# Side-chain swaps in an antibody Fv against an Xre/MbcA/ParS-like antitoxin

The target is an antitoxin Xre/MbcA/ParS-like toxin-binding domain-containing protein from Gammaproteobacteria.

Target sequence: MIKLPEELKDLSNSYLGESAWNRFVSNLYSCNATTDELCNIGIPKDMAKAIICKVGPVEHSRRWLGTNIPALSNYKPMEILKNYQDGERVIRAVLMRMP

Starting Fv, numbered sequentially along each chain: VH: EVQLVQSGAEVKKPGASVKVSCKASGYTFTDFFIYWVRQAPGQGLEWIGEIFPGVGKANFNEKFKSRATLTVDTSTSTAYLELSSLRSEDTAVYYCARSDRNSYWGQGTLVTVSS VL: DIQMTQSPSSLSASVGDRVTITCKASQNIFSLLAWFQQKPGKAPKGLIYSASNLESGVPSRFSGSGSGTDFTLTISSLQPEDFATYYCQQYIDLDWTFGQGTKVEIK

This is the structural model for those sequences.
């Protein structure tokens, strides 16, 4: 795992912690999401549910994961999850901050 | 039923500060962000920032970062926006909102800044 | 900042008309766009998230489409209660921005 890029440190520091993340995910429970396709590409189930509920159906979510995202300083979400230390907390932070 | 009830209208002079309250009910206050948005008369919407009451962390639109403060009181389920160094351009209706698949908005608080 | 430009700025239409409002982003926002309705003297109300997903309780005459930079809100059969101003909002960036609004007036 590579050190987190400087551009992503503020977002990483805005992460609210695992307790807040778990409560956030539990409040998505009313979101009736099928997570299998994202789990098959290595996304944890709790995160896969959050992505589908916030970004959109699996087709939109796969595109989002593979595309440079401005909120992520134009890094790809999948690149962040696979390559960088603290990548999971960065993705959790951005998902929690989506309206 | 989710409800956000805001404090009443304010009239302020340039250079003063204002503090708007937003009392939440009908849901677990600590589980969701509260967003703050404003709307100048005859204008569109402008995002100010957000706060997560469960942790008390706030994030801001860069435009407001130096002048805005967001706080919460979890014992009263109330969020606060404080905006300092007011100018005439800050005249607007200020809204709090909570979003999660459905959006819930306060009724708005008119802040008028005039000499 | 990502600029959101709506057109038209205003329109007049009759009950039953099909109304189309467009929103253009200054850069690719994928499908991370929301639509809001605001009636005079009232707070905004969410209509659509992720470009095309209706919020719960929103009438099916409202629909959203588009991705990338060009987005459309459509009201398939305008009703008297639909006169309002409509706003788009991008949330691909952390600093969210809104369109300037489109005012829909009933003839």
């Amino acid at each position: 795992m590579i050190k987190l890029p400087e551009e992503l440190k503020d977002l990483s520091n805005s992460y609210l912690g695992e307790s807040a993340w778990n409560r956030f995910v539990s409040n998505l429970y009313s979101c009736n999401a099928t997570t299998d396709e994202l789990c098959n590409i290595g996304i944890p189930k709790d995160m896969a549910k959050a992505i589908i509920c916030k970004v959109g159906p699996v087709e939109h979510s796969r595109r989002w994961l593979g595309t440079n995202i401005p909120a992520l300083s134009n890094y790809k979400p999948m690149e962040i999850l696979k390559n960088y230390q603290d990548g999971e907390r960065v993705i959790r932070a951005v998902l929690m901050r989506m309206p | 039923e989710v409800q956000l009830v805001q404090s009443g209208a304010e009239v302020k002079k340039p250079g003063a500060s204002v503090k708007v309250s937003c009392k939440a009910s009908g849901y677990t206050f600590t589980d969701f962000f509260i967003y703050w948005v404003r709307q100048a008369p005859g204008q569109g919407l402008e995002w100010i920032g957000e706060i997560f009451p469960g942790v008390g962390k706030a994030n801001f639109n860069e435009k407001f970062k130096s002048r805005a403060t967001l706080t919460v009181d979890t014992s009263t389920s109330t969020a606060y926006l404080e905006l300092s160094s007011l100018r005439s351009e800050d005249t607007a209706v200020y809204y709090c909102a909570r979003s999660d698949r459905n959006s819930y908005w306060g009724q708005g608080t008119l802040v008028t800044v005039s000499s | 900042d990502i600029q959101m430009t709506q057109s038209p700025s205003s329109l007049s239409a009759s009950v039953g008309d099909r109304v189309t409002i467009t929103c253009k982003a200054s850069q690719n926002i994928f499908s991370l766009l929301a639509w809001f309705q605001q009636k005079p003297g009232k707070a905004p109300k969410g209509l659509i998230y992720s470009a095309s997903n209706l919020e719960s309780g929103v009438p099916s005459r409202f629909s959203g489409s588009g991705s990338g930079t060009d987005f459309t809100l459509t009201i398939s059969s305008l009703q008297p209660e639909d006169f309002a101003t409509y706003y788009c909002q991008q949330y691909i960036d952390l600093d969210w921005t809104f369109g300037q609004g489109t005012k829909v007036e009933i003839k």

Every structure and outcome here is a computed prediction, and none is a laboratory measurement.

## Trial 1: VH Lys57→Glu

VH Lys57, in CDR-H2, hydrogen-bonds to the target backbone at Asn13 and Tyr15 and rests against Leu16. Is there any binding penalty from glutamate here?

Prediction: Yes, a penalty.

Glutamate keeps the Leu16 contact but loses both hydrogen bonds, probably because a carboxylate cannot donate to backbone carbonyls. The starting sequence remains the working design.

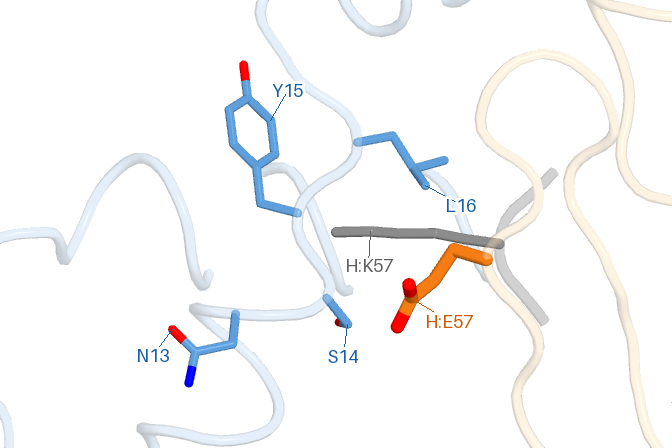
VH Lys57→Glu beside target residues Asn13 to Leu16, with the old side chain gray, the new one orange and the target's residues blue. Throughout, dashed lines are the polar contacts of just the one model drawn; the text goes by what most predictions agree on, which may be fewer bonds.

## Trial 2: VH Ser99→Ala

VH Ser99, in CDR-H3, only grazes the target's Pro99. Would alanine be worth keeping for binding purposes?

Prediction: Not especially; binding barely changes.

Alanine grazes the same proline, suggesting that the hydroxyl contributes little. Serine stays.

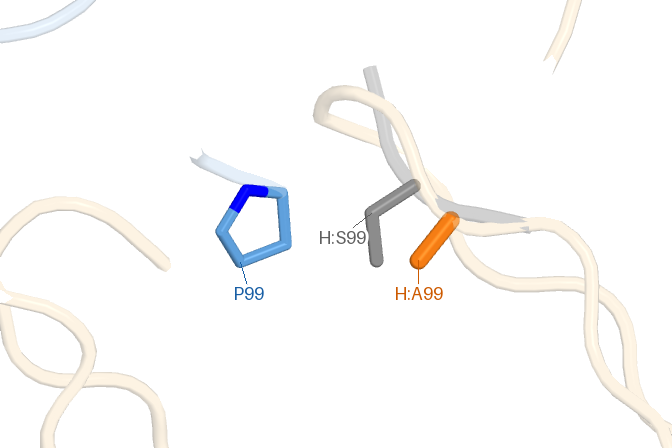
VH Ser99→Ala beside the target's Pro99.

## Trial 3: VH Glu50→Tyr / VL Ser50→Glu

VH Glu50 forms a salt bridge with the target's Arg97, and VL Ser50 hydrogen-bonds to the backbone of the target's Val55. How would you characterise the binding outcome of these swaps?

Prediction: Severely impaired binding.

The variant cannot be placed reliably on the target, so there are no new contacts to read. Either swap could be responsible, and both are dropped.

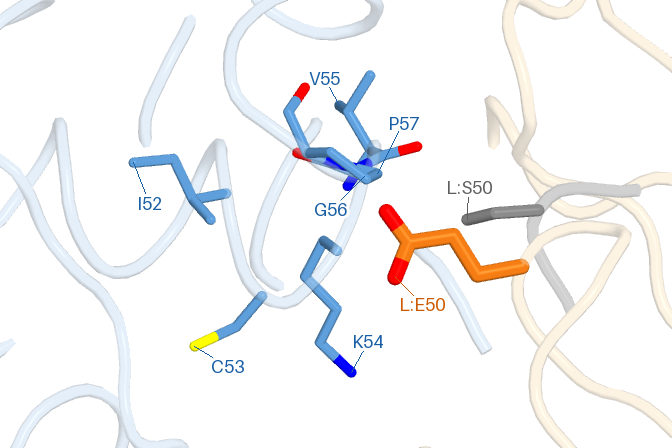
VL Ser50→Glu near target residues Ile52 to Pro57, with the variant laid onto the earlier pose.

## Trial 4: VL Asp93→Leu

VL Asp93, in CDR-L3, lies against the target's Pro70. Does leucine affect how the Fv binds?

Prediction: It seems to: binding weakens.

Leucine touches the target's Pro70 and Ala71, but VL Leu94 loses Ala71 and VL Leu32 loses Val55. The hydrophobic side chain may gain contact at its neighbours' expense. It is not kept.

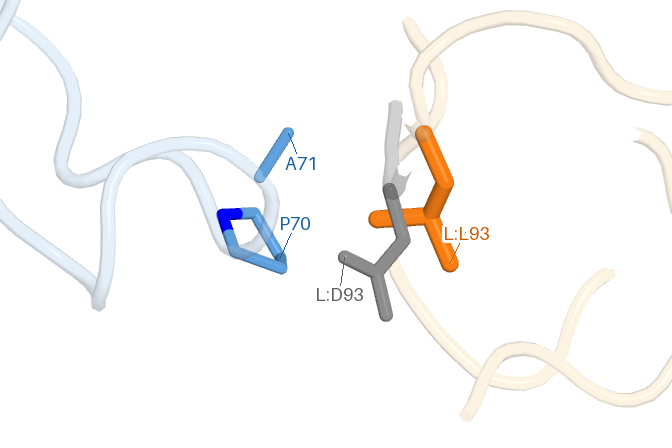
VL Asp93→Leu beside the target's Pro70 and Ala71.

## Trial 5: VH Phe52→Tyr / VL Asp93→Ser

VH Phe52, in CDR-H2, sits against the target's Leu16 and Ala20, while VL Asp93 touches Pro70. Does this pair carry a binding penalty?

Prediction: None; it's a bonus.

The tyrosine meets the target's Ser14 and Leu16, and the serine only brushes Pro70, Ala71 and Arg97. VH Lys57 gives up its Asn13 hydrogen bond and forms a salt bridge with the target's Asp10. Tyrosine's hydroxyl may suit this partly polar edge, though neither swap can be credited alone. Both enter the working design.

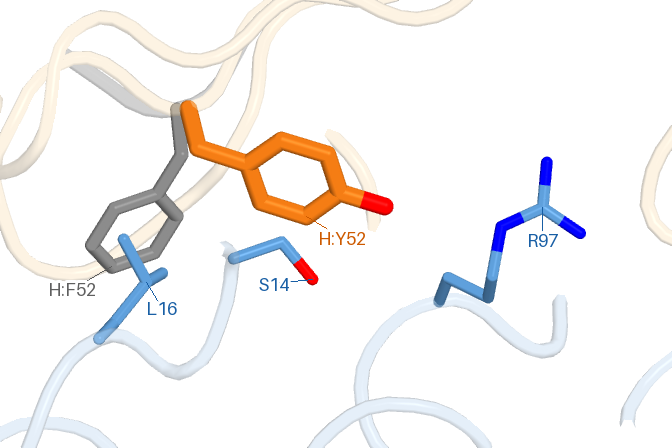
VH Phe52→Tyr near the target's Ser14, Leu16 and Arg97, with the old binder laid onto the new pose.

## Trial 6: VL Phe30→Ile

VL Phe30, in CDR-L1, contacts the target's Arg63 and Thr67. If isoleucine were adopted, would it be worth keeping?

Prediction: Yes, binding improves with it.

Isoleucine holds those contacts and adds the target's His60 and Trp64. Next door, VL Ser31 reaches His60 and hydrogen-bonds to the Val55 backbone, and VL Leu32 meets Trp64. The smaller, branched side chain probably lets the loop settle closer to this helix. It joins the working design.

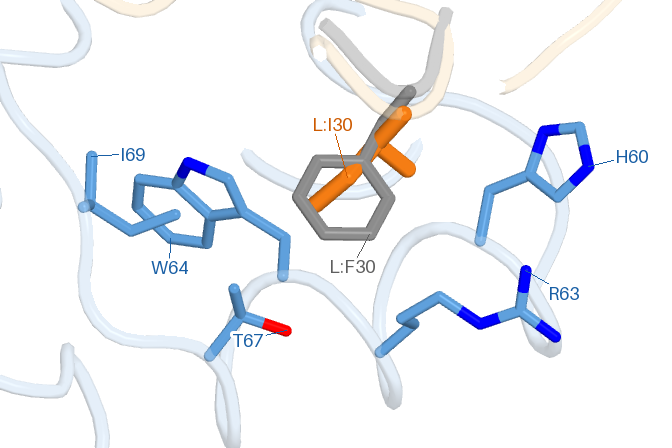
VL Phe30→Ile among the target's His60, Arg63, Trp64, Thr67 and Ile69.

## Trial 7: VH Arg101→Leu

VH Arg101, in CDR-H3, makes glancing contact with the target's Tyr29. What is the binding outcome with leucine?

Prediction: Essentially unchanged binding.

Leucine settles against the target's Leu28, apparently trading one minor contact for another. Arginine stays.

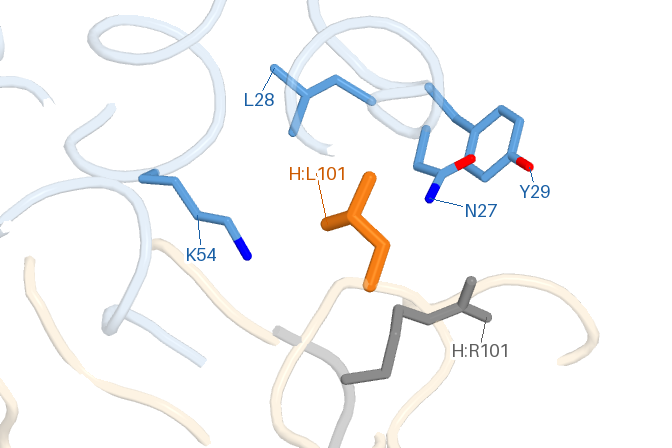
VH Arg101→Leu near the target's Asn27, Leu28, Tyr29 and Lys54.

## Trial 8: VL Tyr91→Gly / VL Ile92→Thr

In CDR-L3, VL Tyr91 covers the target's Met98 and Pro99 and hydrogen-bonds to the Lys54 backbone. VL Ile92 lies on the target's Ile69 and Pro70, with a backbone-to-backbone hydrogen bond to Ala71. Do these swaps affect binding?

Prediction: They seem to: binding weakens.

Glycine scarcely reaches Met98 and Pro99, threonine keeps only the backbone bond, and the pose shifts. Lost hydrophobic packing is the likely cost, though each swap's share is unknown. Neither is kept.

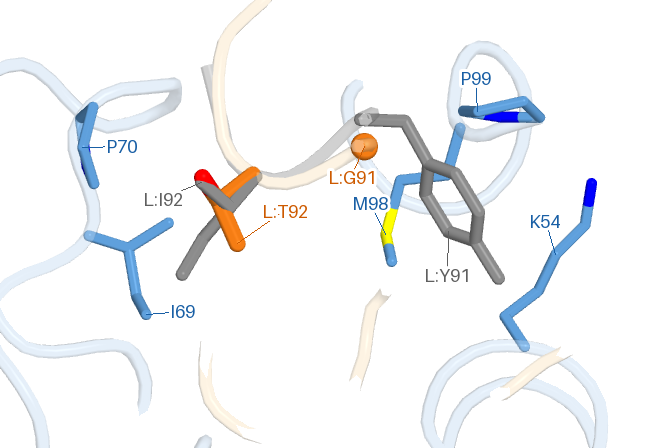
VL Tyr91→Gly / VL Ile92→Thr near the target's Lys54, Ile69, Pro70, Met98 and Pro99.

## Trial 9: VH Lys57→Glu

In the present working design, VH Lys57 touches the target's Asn13 and forms a salt bridge with Asp10. Is there any binding penalty from glutamate in this setting?

Prediction: None, and no bonus either.

Glutamate lies against the target's Leu16, and VH Phe33 picks up Met96. Unlike in trial 1, there are no backbone hydrogen bonds to lose, and the salt bridge may be worth little. Lysine stays.

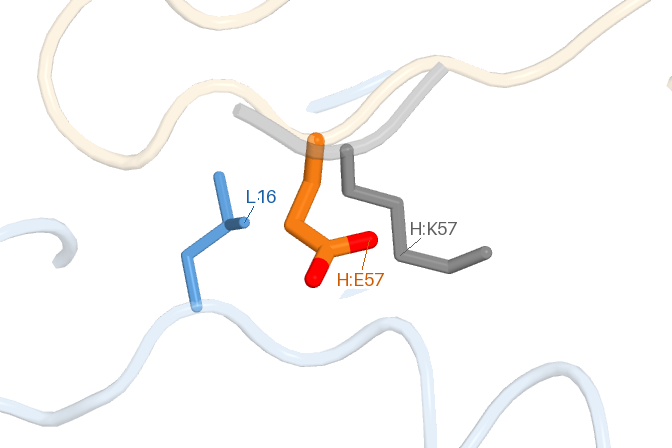
VH Lys57→Glu beside the target's Leu16, with the old binder laid onto the new pose.

## Trial 10: VH Tyr52→Phe / VL Ser93→Leu

VH Tyr52 rests on the target's Ser14, and VL Ser93 skims Pro70, Ala71 and Arg97. Would this pair be worth adopting for binding?

Prediction: No, binding declines with it.

In a shifted pose, phenylalanine contacts the target's Leu16, Ala20 and Met96, and leucine contacts Pro70. Trial 4 makes the leucine a suspect, but losing the tyrosine hydroxyl could also matter. Both swaps are dropped.

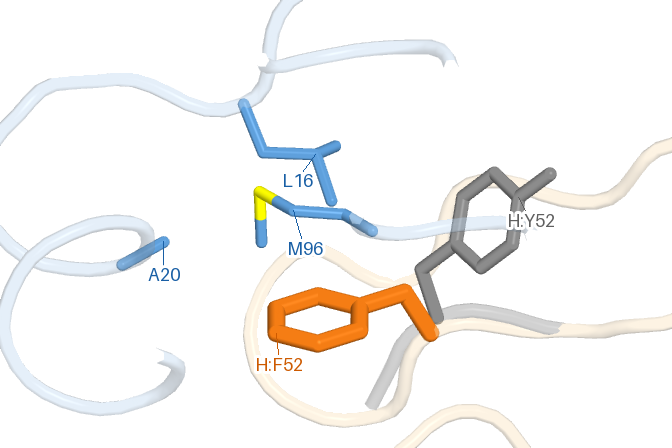
VH Tyr52→Phe near the target's Leu16, Ala20 and Met96, with the old binder laid onto the new pose.

## Trial 11: VH Asn102→Tyr / VL Ile30→Leu

VH Asn102, in CDR-H3, has no consistent target contact, while VL Ile30 touches the target's His60, Arg63, Trp64 and Thr67. How would you characterise binding after these swaps?

Prediction: About the same binding.

The pose shifts, tyrosine reaches the target's Pro99, and leucine loses only His60. Both swaps may be tolerated, or their effects may cancel. Neither is carried forward.

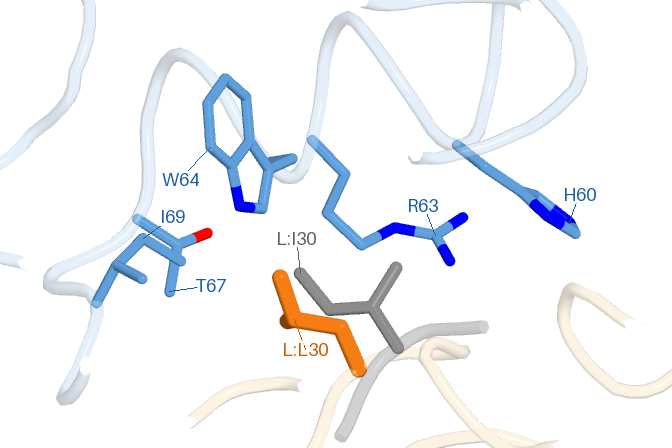
VL Ile30→Leu among the target's His60, Arg63, Trp64, Thr67 and Ile69.

## Trial 12: VH Ser99→Trp / VL Ile30→Phe

VH Ser99 lightly touches target residues Met96 to Pro99, and VL Ile30 sits on the helix bearing the target's His60. Do two aromatic swaps affect binding?

Prediction: They seem to: binding weakens sharply.

Tryptophan contacts the target's Pro99, phenylalanine trades His60 for Ile69, and the pose moves. Trial 6 already favors isoleucine over phenylalanine, and tryptophan may add crowding where serine and alanine both fit. Both are dropped.

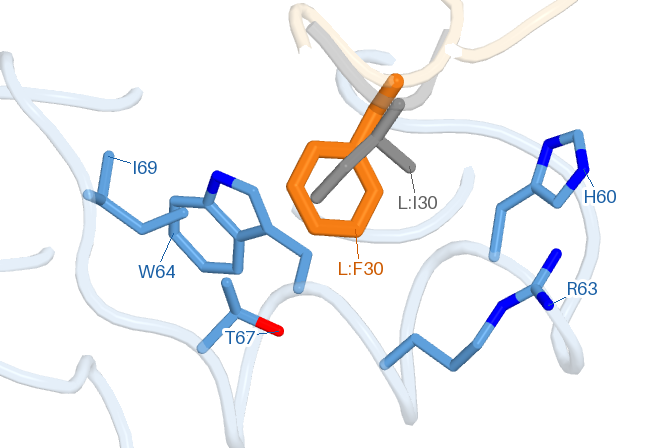
VL Ile30→Phe among the target's His60, Arg63, Trp64, Thr67 and Ile69.

## Trial 13: VL Ser31→His / VL Asn53→Gly

VL Ser31 hydrogen-bonds to the target's His60 and Val55 backbone. VL Asn53, in CDR-L2, just brushes the target's Cys53. Any binding penalty from this pair?

Prediction: None, and no bonus either.

The pose shifts, and the new histidine leans on His60 and bonds to its backbone, perhaps replacing what serine supplied. Glycine makes no lasting contact, but asparagine had little to lose. The working design is unchanged.

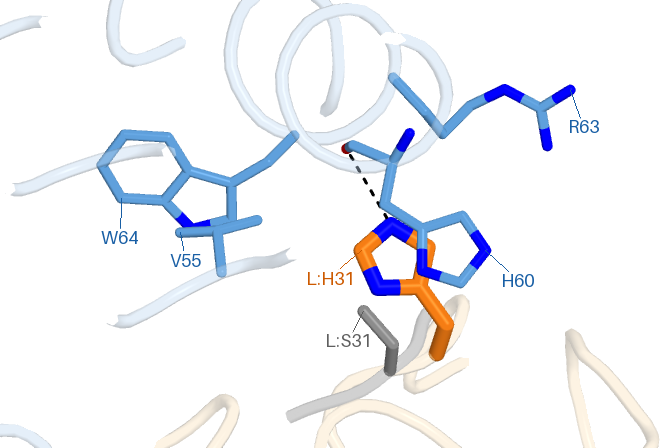
VL Ser31→His near the target's Val55, His60, Arg63 and Trp64.

## Trial 14: VH Val55→Ala / VL Ile92→Phe

VH Val55 grazes the target's Asn13, Tyr15 and Leu16. VL Ile92 lies on the target's Ile69 and Pro70 and bonds to the Ala71 backbone. Would these swaps be worth keeping?

Prediction: No, binding declines with them.

Alanine skims only Asn13. Phenylalanine keeps the packing but loses the backbone bond, and VL Ile30 loses the target's Thr67. The ring may displace the loop, though the alanine could contribute too. Neither is kept.

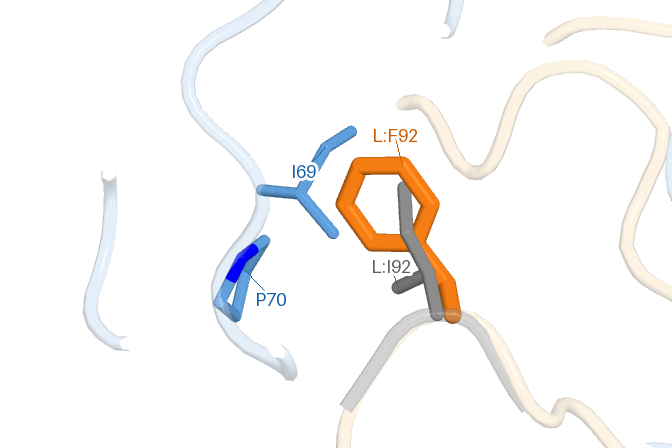
VL Ile92→Phe beside the target's Ile69 and Pro70.

## Trial 15: VH Asp31→Asn

VH Asp31, in CDR-H1, touches the target's Ala20 and forms a salt bridge with Arg23. What is the binding outcome of removing its charge?

Prediction: Largely unchanged binding.

In a shifted pose, asparagine and VH Phe32 both meet the target's Asn27. The salt bridge appears dispensable, perhaps because these contacts compensate. Aspartate stays.

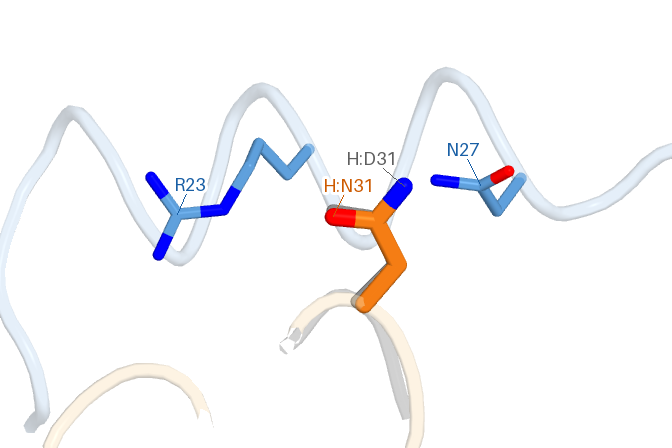
VH Asp31→Asn near the target's Arg23 and Asn27, with the old binder laid onto the new pose.

## Trial 16: VH Glu50→Arg / VL Asn53→Tyr

VH Glu50 forms a salt bridge with the target's Arg97, while VL Asn53 hardly reaches Cys53. Do these swaps affect how the Fv binds?

Prediction: They seem to: binding improves.

The pose shifts, and tyrosine lies against the target's Pro57 and His60, both ring-shaped partners that suit an aromatic side chain. Arginine rests against Arg97 despite their like charges, so that salt bridge seems unnecessary here. The tyrosine's added packing is a plausible source of the gain, but neither swap is tested alone. Both are kept.

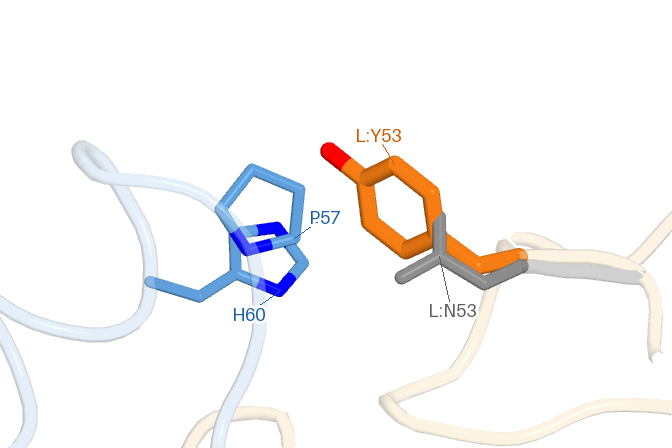
VL Asn53→Tyr beside the target's Pro57 and His60, with the old binder laid onto the new pose.

## The final design

The best design carries VH Glu50→Arg / VH Phe52→Tyr / VL Phe30→Ile / VL Asn53→Tyr / VL Asp93→Ser. It is predicted to bind far better than the starting Fv, with a confidently modelled interface.

Final sequence: VH: EVQLVQSGAEVKKPGASVKVSCKASGYTFTDFFIYWVRQAPGQGLEWIGRIYPGVGKANFNEKFKSRATLTVDTSTSTAYLELSSLRSEDTAVYYCARSDRNSYWGQGTLVTVSS VL: DIQMTQSPSSLSASVGDRVTITCKASQNIISLLAWFQQKPGKAPKGLIYSASYLESGVPSRFSGSGSGTDFTLTISSLQPEDFATYYCQQYISLDWTFGQGTKVEIK

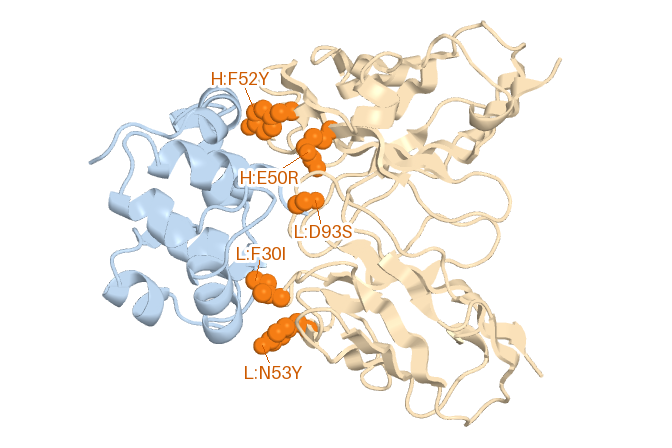
The final complex, with the target pale blue, the binder pale orange and side chains that differ from the start as orange spheres.

## What this target wants from a binder

The predictions favor close VL packing around the target's Pro57, His60 and Trp64. That means a medium aliphatic side chain at VL 30, hydrogen bonding to His60 from VL 31 and VL Ser50, and probably tyrosine at VL 53. They also favor keeping VL Tyr91 over the target's Met98 and Pro99, and VL Ile92 on Ile69 and Pro70 with its backbone bond to Ala71.

In VH, aromatic Phe33 and Tyr52 cover the target's Leu16, and Lys57 donates a hydrogen bond to the nearby backbone. Small residues suit VH 99, and serine at VL 93 accompanies a predicted gain. The salt bridges to the target's Asp10, Arg23 and Arg97 each look replaceable.

The predictions argue against phenylalanine at VL 30, leucine at VL 93, and glutamate at VH 57 when lysine is bonding to the backbone. On evidence from paired swaps only, they also discourage tryptophan at VH 99, phenylalanine at VL 92, shrinking VL 91 and 92 together, and combining VH Tyr50 with VL Glu50.